Shaping a minibinder against the chaperone FliS

The target is FliS, a flagellar secretion chaperone from Pseudomonadota: MANKRRGANAYRSVGVSSTVPYSDSMQLIQLLFNGLVETLATAEGHFSRNDIEGKGASIERALKILGGLQSSLNFEDGKELARNLSDIYDYASRQLLKANISNNIDIIREVKSLIVEIDSAWQTLPTAINQRSVSMAS

The starting design is an 88-residue minibinder: PSEEYMELLGKVIMQLGELLREEGVDKEYFQKIMAMFAPMLVRAAPKEDLDFLERVINEVLEKSEVYSEEDKEFVRETFKKLKKEKLQ

The predicted pose of the binder on its target:
């Protein structure tokens, strides 16, 4: 009945109740963002050491995480947010391929910065929703 | 950061703010969150690109069916203030 928590529904979920499923889905997405940030930091290290094999491996892993995030989007319920997230994942993927071909560490740093900013904003959603529930109870 | 980077970031951040209001987050708490997001956006943009970022933000505000006119004014004024401070 509720809006299905549009933010949580930007990704497919497997929950069994409206309260628990959207919270768990947000946490799962946060874990995927954190994993991506960690992988990009690893890639940055390989670029700085000119480690060709490590660079390629870490870019491949980052692309796989981005692919998973991309394929998890729910465009029917997520609307414009899902489309904007799709565009971010596409941009990040294109930039990672470019960074690898050009050996350009600055592009890795740019992609990492973008993901960190979105992760930071995404982290506010569970707290804000809990505050809404408290406000409504008063 | 490219114009594409800033456009994508600005759009997503504004859409997250829209989601908060759609989920029923009250005006006071929404303003607190957006006051936290706006500096993130301003830090991301070089001085010469602040006008572009402002246009992206205003486009999302203009198209929104969720943001109230008060919400739109708060976001516009917050960004305008931060832009002025960075340009000083």
């Amino acid at each position: 009945m509720a809006n299905k928590r549009r933010g949580a529904n930007a990704y497919r979920s497997v929950g069994v109740s409206s309260t628990v499923p959207y919270s768990d889905s947000m946490q799962l997405i946060q874990l995927l963002f954190n994993g991506l940030v960690e992988t990009l930091a690893t890639a940055e290290g390989h670029f700085s050491r000119n480690d060709i094999e490590g660079k390629g491996a870490s870019i491949e892993r980052a692309l796989k995480i981005l692919g998973g995030l991309q394929s998890s989007l729910n465009f029917e319920d997520g609307k414009e947010l899902a489309r904007n997230l799709s565009d971010i994942y596409d941009y990040a993927s294109r930039q990672l391929l470019k960074a690898n071909i050009s050996n350009n560490i600055d592009i890795i740093r740019e992609v990492k910065s973008l993901i960190v900013e979105i992760d930071s904003a995404w982290q506010t959603l569970p707290t804000a929703i809990n505050q809404r529930s408290v406000s409504m109870a008063s | 950061p490219s114009e594409e980077y800033m456009e994508l970031l600005g759009k997503v951040i504004m859409q997250l703010g829209e989601l908060l209001r759609e989920e029923g987050v009250d005006k006071e708490y929404f303003q607190k969150i957006m006051a936290m997001f706006a500096p993130m956006l301003v830090r991301a943009a070089p001085k010469e690109d602040l006008d572009f970022l402002e246009r992206v933000i205003n486009e999302v505000l203009e198209k929104s069916e969720v943001y109230s006119e008060e919400d739109k004014e708060f976001v516009r004024e917050t960004f305008k203030k931060l832009k002025k401070e960075k340009l000083q």

The binder lays its first helix across the helices of FliS, running from the target's Tyr91 past Ile88 and Leu81 to Leu125. Its second helix sits alongside, against the target's Glu117, Ala121, Thr124 and Ala128. Every structure and outcome here is computed, and none has been tested at the bench. Mutations always refer to the binder.

1. In L8Y+Q15L+E23A, the binder's Leu8 starts against the target's Asp87, Ile88 and Tyr91, Gln15 grazes Glu80, Leu81 and Asn84, and Glu23 forms a salt bridge with Arg132. The calculation strongly disfavors this candidate. It has no reliable placement on FliS, so crowding at position 8 and loss of the salt bridge are only possible causes.

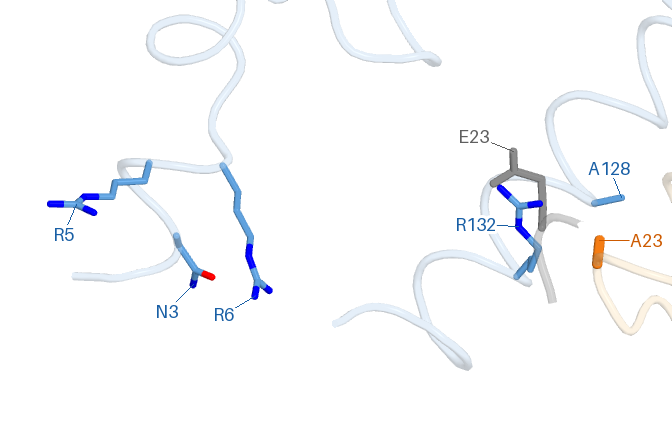
E23A near the target's Arg6 and Arg132, with the old side chain in gray, the new one in orange and target residues in blue. Each close-up shows one of several predicted models, with close polar atoms joined by dashes; the text goes by what most predictions agree on, which may be fewer bonds.

2. Q15T+A38L replaces that loosely touching glutamine and an alanine with no lasting target contact. The candidate is expected to be a much stronger binder and becomes the working design. Thr15 rests on the target's Glu80 and Leu81 and hydrogen-bonds to Asn84, while Leu38 makes no stable contact. Threonine's methyl and hydroxyl plausibly suit this partly polar patch, though neither mutation is tested alone.

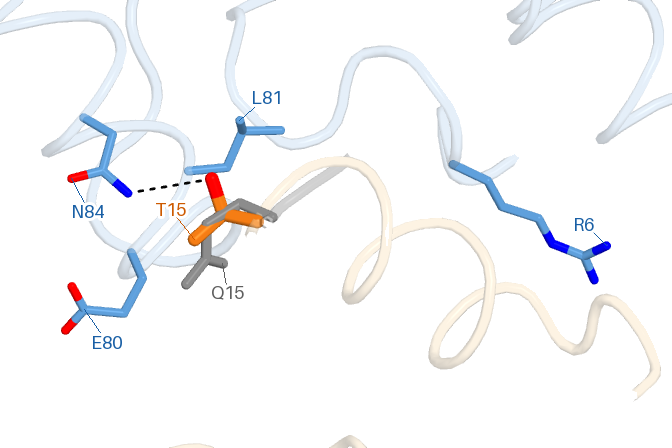
Q15T beside the target's Glu80, Leu81 and Asn84.

3. L8Y+L19V enlarges the leucine on the target's Asp87, Ile88 and Tyr91 and shortens another on Gly7. A much weaker binder is expected, and its position is uncertain. Tyrosine may be too bulky at position 8, but it again shares the result with another change.

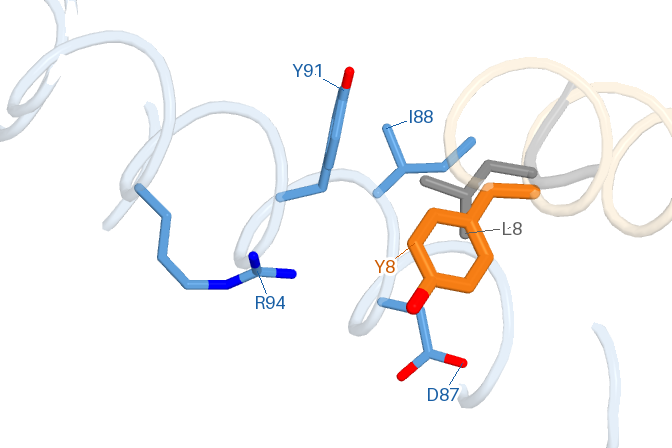
L8Y with the target's Asp87, Ile88, Tyr91 and Arg94.

4. L8V+V12N+E23D shortens the same Leu8, replaces a valine nestled among the target's Asn84, Leu85, Ile88 and Ile118, and trims a glutamate that now only brushes Arg6 and Arg132. This candidate is heavily disfavored, with no dependable pose. Burying a polar amide among those greasy residues could be costly.

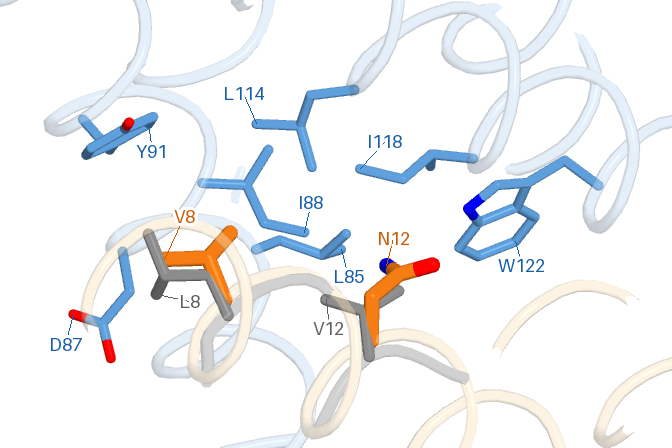
V12N and L8V among the target's Leu85, Ile88, Tyr91 and Ile118.

5. M40N changes a second-helix methionine that lies against the target's Glu117. The result is expected to be a far weaker binder. Asn40 hardly reaches the glutamate, suggesting that methionine's long nonpolar chain usefully covers the carbon stem of that charged residue.

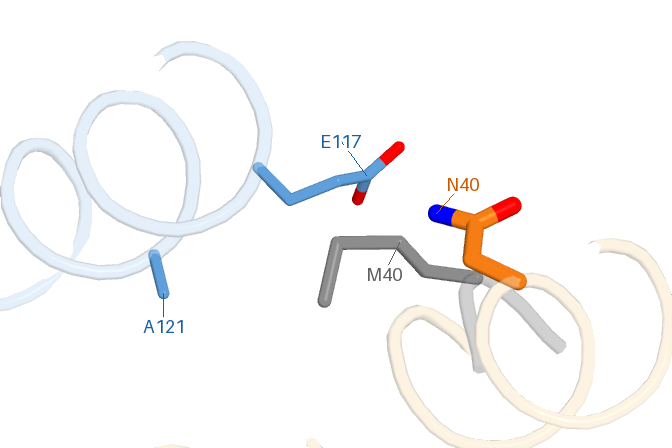
M40N next to the target's Glu117 and Ala121.

6. Y5Q+E23V alters the lightly engaged Glu23 and a tyrosine that touches the target's Glu110, Ser113 and Leu114, hydrogen-bonding to Ser113 and the Leu114 backbone. The calculation disfavors the pair by a wide margin. Without a trustworthy pose, the loss of the ring and its bonds remains a tentative explanation.

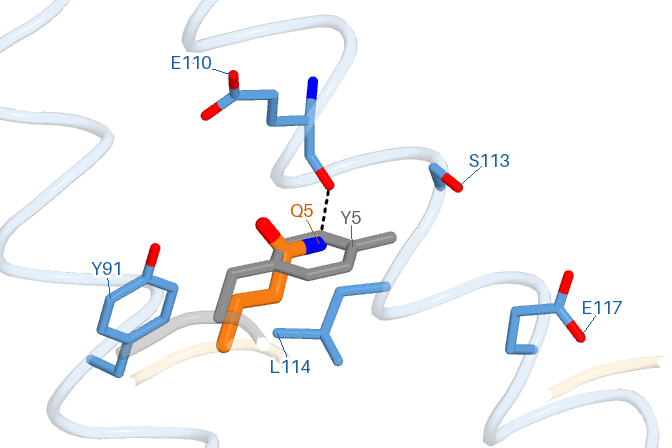
Y5Q near the target's Glu110, Ser113 and Leu114.

7. L16M swaps a leucine resting on the target's Leu81 and Trp122. The calculation strongly favors it, and Met16 joins the working design. The methionine meets the target's Ala121, Trp122 and Leu125, and its unbranched, flexible chain probably follows this hydrophobic surface more closely.

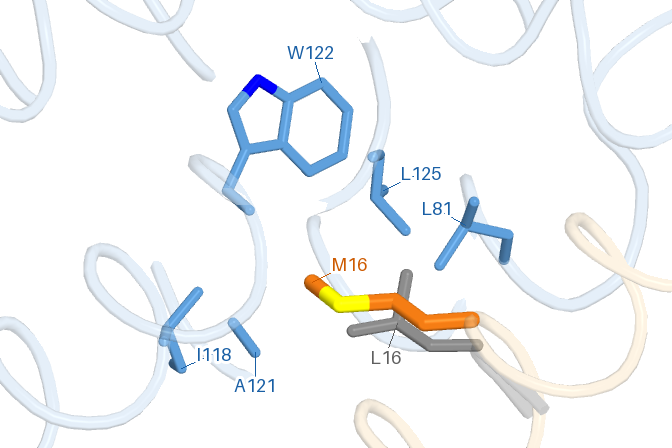
L16M among the target's Leu81, Ala121, Trp122 and Leu125.

8. T15H+L19T+L20F changes the threonine bonded to the target's Asn84, a leucine now on Leu81 and Ile129, and another on Leu125. This candidate is expected to bind much more weakly. His15 keeps the hydrogen bond and Phe20 still meets Leu125, but Thr19 leaves Ile129 and scarcely touches Leu81. Lost hydrophobic cover may contribute, as may the loss of the binder's Glu23 contacts with Ile129 and Arg132.

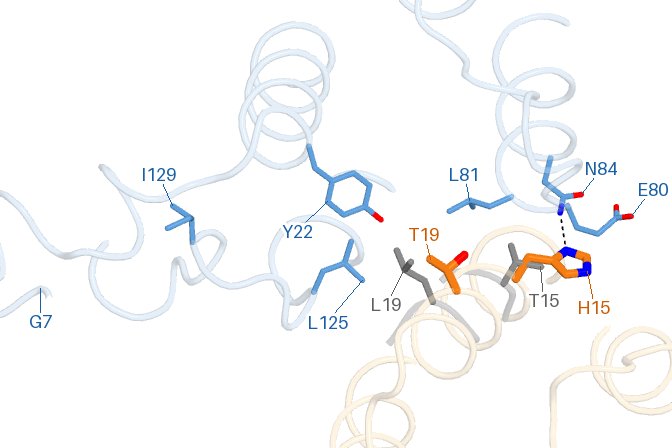
L19T and T15H with the target's Glu80, Leu81, Asn84 and Ile129.

9. L19F+Y29K+I33T revisits the leucine on the target's Leu81 and Ile129. It also replaces Tyr29, which spreads from the target's Ala128 to Ala137 and hydrogen-bonds to Gln131, and Ile33, which skims Thr124 and Ala128. Predicted binding is about the same, so the working design stays. Phe19 adds the target's Ala8 and Leu125, Lys29 keeps Ala128 and the Gln131 bond, and Thr33 remains marginal.

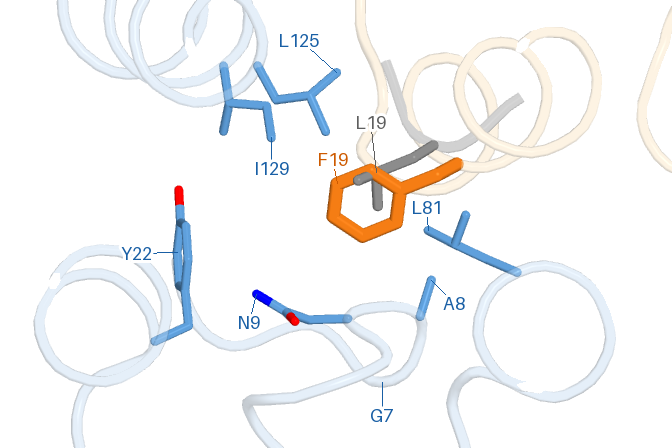
L19F near the target's Ala8, Leu81, Leu125 and Ile129.

10. Y29K+I33T makes just the two second-helix changes, at the tyrosine bonded to the target's Gln131 and the isoleucine near Thr124. The calculation is again essentially indifferent, and neither is kept. Lys29 preserves the Ala128 and Gln131 contacts, so tyrosine's reach along the target's tail seems dispensable. The comparison also suggests that Phe19 adds little in this background.

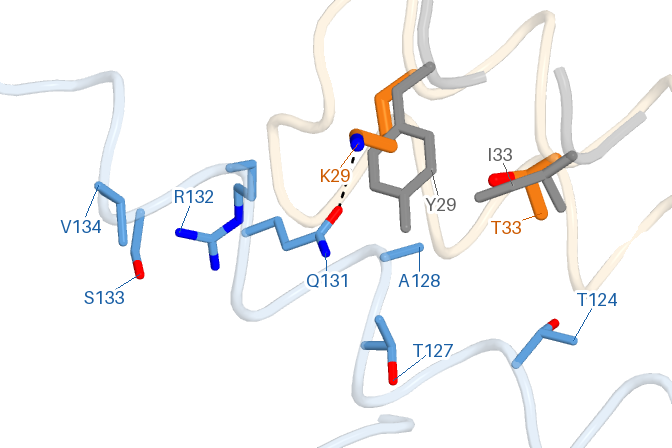
Y29K and I33T beside the target's Thr124, Ala128 and Gln131.

11. L9M+E23F+M40L replaces a leucine on the target's Leu114 and Glu117, the methionine also on Glu117, and a glutamate that touches Ile129 and bonds to Arg132 through its backbone. The candidate is sharply disfavored. It has no convincing pose to show which change matters, although both residues covering Glu117 have changed shape.

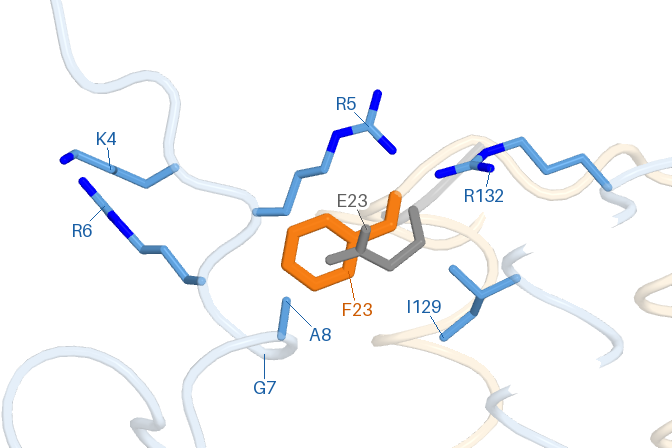
E23F, with the variant laid onto the earlier design's pose, near the target's Arg6, Ile129 and Arg132.

12. L8M+L9I+F37L exchanges nonpolar residues lying on the target's Asp87, Ile88 and Tyr91, on Leu114 and Glu117, and on Ala121 and Thr124, respectively. A much weaker binder is expected. Each replacement keeps its partners, so the contacts explain little, though the binder's Tyr5 loses its bond to Ser113. Exact shape may matter as much as hydrophobicity here.

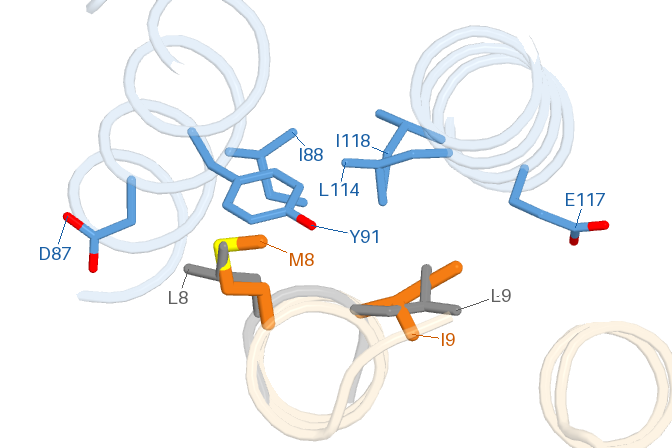
L8M and L9I against the target's Ile88, Tyr91, Leu114 and Glu117.

13. L19F+D26T+D49L changes the leucine on the target's Leu81 and Ile129, a loop aspartate that touches Ser133 and shares a backbone hydrogen bond with Arg132, and a third-helix aspartate with no steady partner. The calculation favors this candidate, and all three mutations enter the working design. Phe19 spans the target's Met26, Leu81, Leu125 and Ile129, while Thr26 and Leu49 have no persistent contacts. The ring may fill this hydrophobic patch better, but it brought no clear gain earlier and cannot take sole credit.

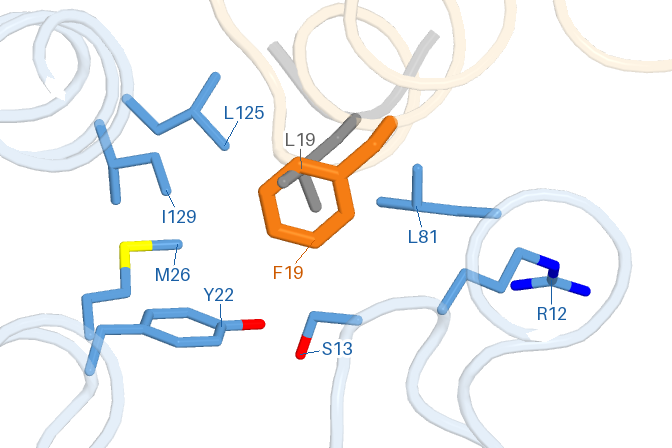
L19F among the target's Met26, Leu81, Leu125 and Ile129.

14. Y5S shrinks the tyrosine that lies on the target's Glu110 and Leu114 and bonds to the Leu114 backbone. It is expected to be a weaker binder. Ser5 touches only the target's Tyr91, presumably because it is too short to provide either the packing or the bond.

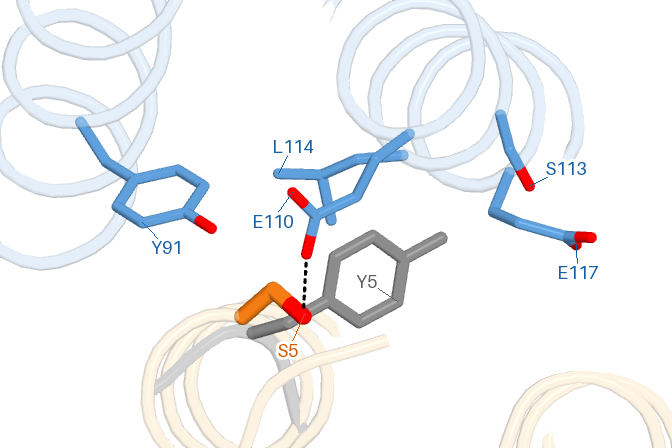
Y5S with the target's Tyr91, Glu110 and Leu114.

15. T15E replaces the threonine that rests on the target's Glu80 and Leu81 and bonds to Asn84. The calculation strongly disfavors the change. Glu15 keeps the hydrogen bond but leaves Leu81 and brings its negative charge close to Glu80, making repulsion a likely cause. The binder's Val12 and Phe19 also lose touch with Asn84 and Leu81, respectively.

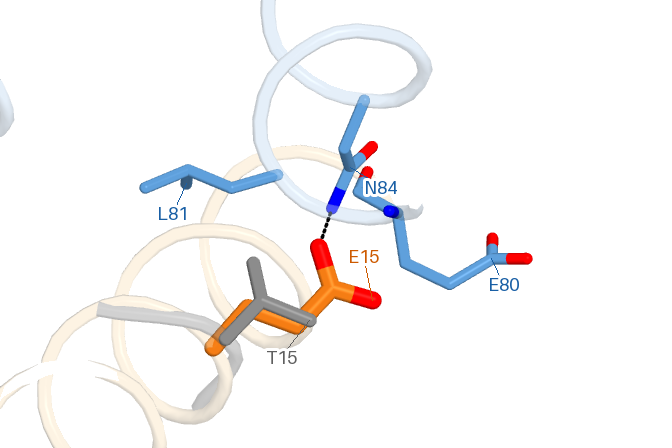
T15E beside the target's Glu80, Leu81 and Asn84.

16. Y5F+L8F+Y29Q removes the hydroxyl bonded to the target's Leu114 backbone, enlarges the leucine on Asp87, Ile88 and Tyr91, and replaces the tyrosine on Ala128 and Gln131. Binding is expected to be far weaker. The binder shifts: Phe5 lands on the target's Tyr91, Val111, Leu114 and Ile115, Phe8 keeps its neighbors, and Gln29 moves to Ile129. Losing the hydrogen bonds from both tyrosines may let the helices slide.

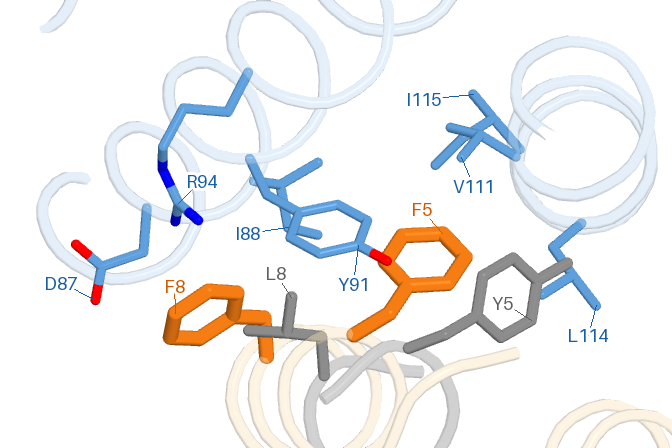
Y5F and L8F near the target's Ile88, Tyr91, Val111 and Leu114.

17. E4W+T15N changes a glutamate that lies on the target's Tyr91 and forms a salt bridge with Arg94, along with the threonine bonded to Asn84. This candidate is strongly disfavored, and its placement is unreliable. Tryptophan cannot make the salt bridge and asparagine lacks threonine's methyl group, so either could contribute.

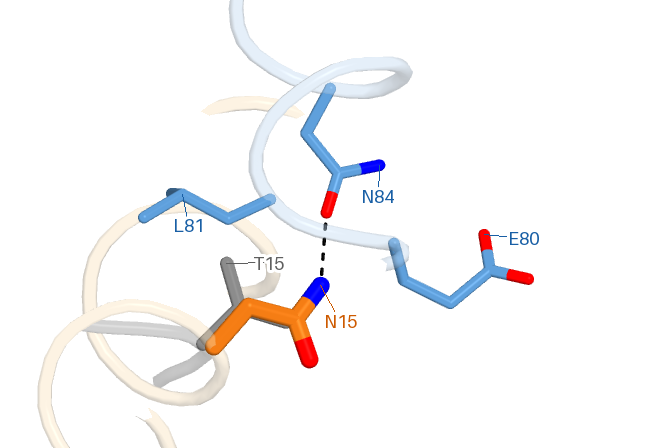
T15N near the target's Glu80, Leu81 and Asn84.

The best design overall is candidate 13, which carries Q15T+L16M+L19F+D26T+A38L+D49L. It has a confidently modelled interface and is expected to be a much stronger binder than the starting design.

Its sequence is: PSEEYMELLGKVIMTMGEFLREEGVTKEYFQKIMAMFLPMLVRAAPKELLDFLERVINEVLEKSEVYSEEDKEFVRETFKKLKKEKLQ

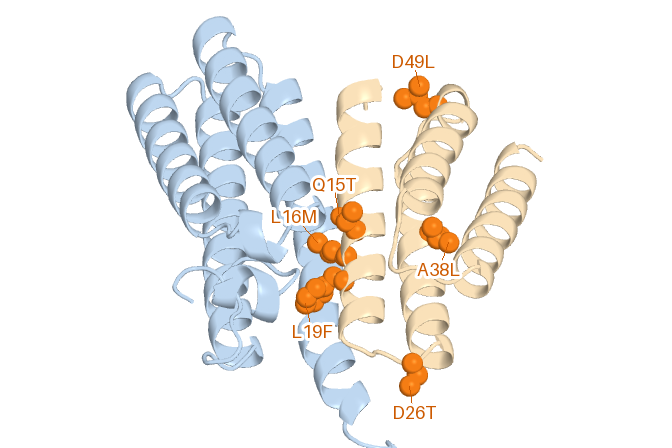
The final complex, with FliS in pale blue, the binder in pale orange and side chains that differ from the start as orange spheres.

Against FliS, the predictions favor a well-fitted nonpolar face on the binder's first helix: Leu8, Leu9 and Val12 over the target's Ile88, Leu114 and Ile118, a flexible Met16 against Trp122, and leucine or phenylalanine at position 19 over Leu81 and Ile129. They also favor a tyrosine at position 5 that can bond to the target's Leu114 backbone, a small uncharged threonine at position 15 that can bond to Asn84, and a long Met40 across Glu117. The binder's Glu4 and Glu23 pair with the target's Arg94 and Arg132, though their individual worth is untested, and position 29 accepts lysine as well as tyrosine.

The clearest things the predictions advise against are a negative charge beside the target's Glu80 and short polar residues at binder positions 5 and 40. Replacing Leu8 and putting polar residues at positions 12 or 19 are also disfavored, but only ever in combination with other mutations.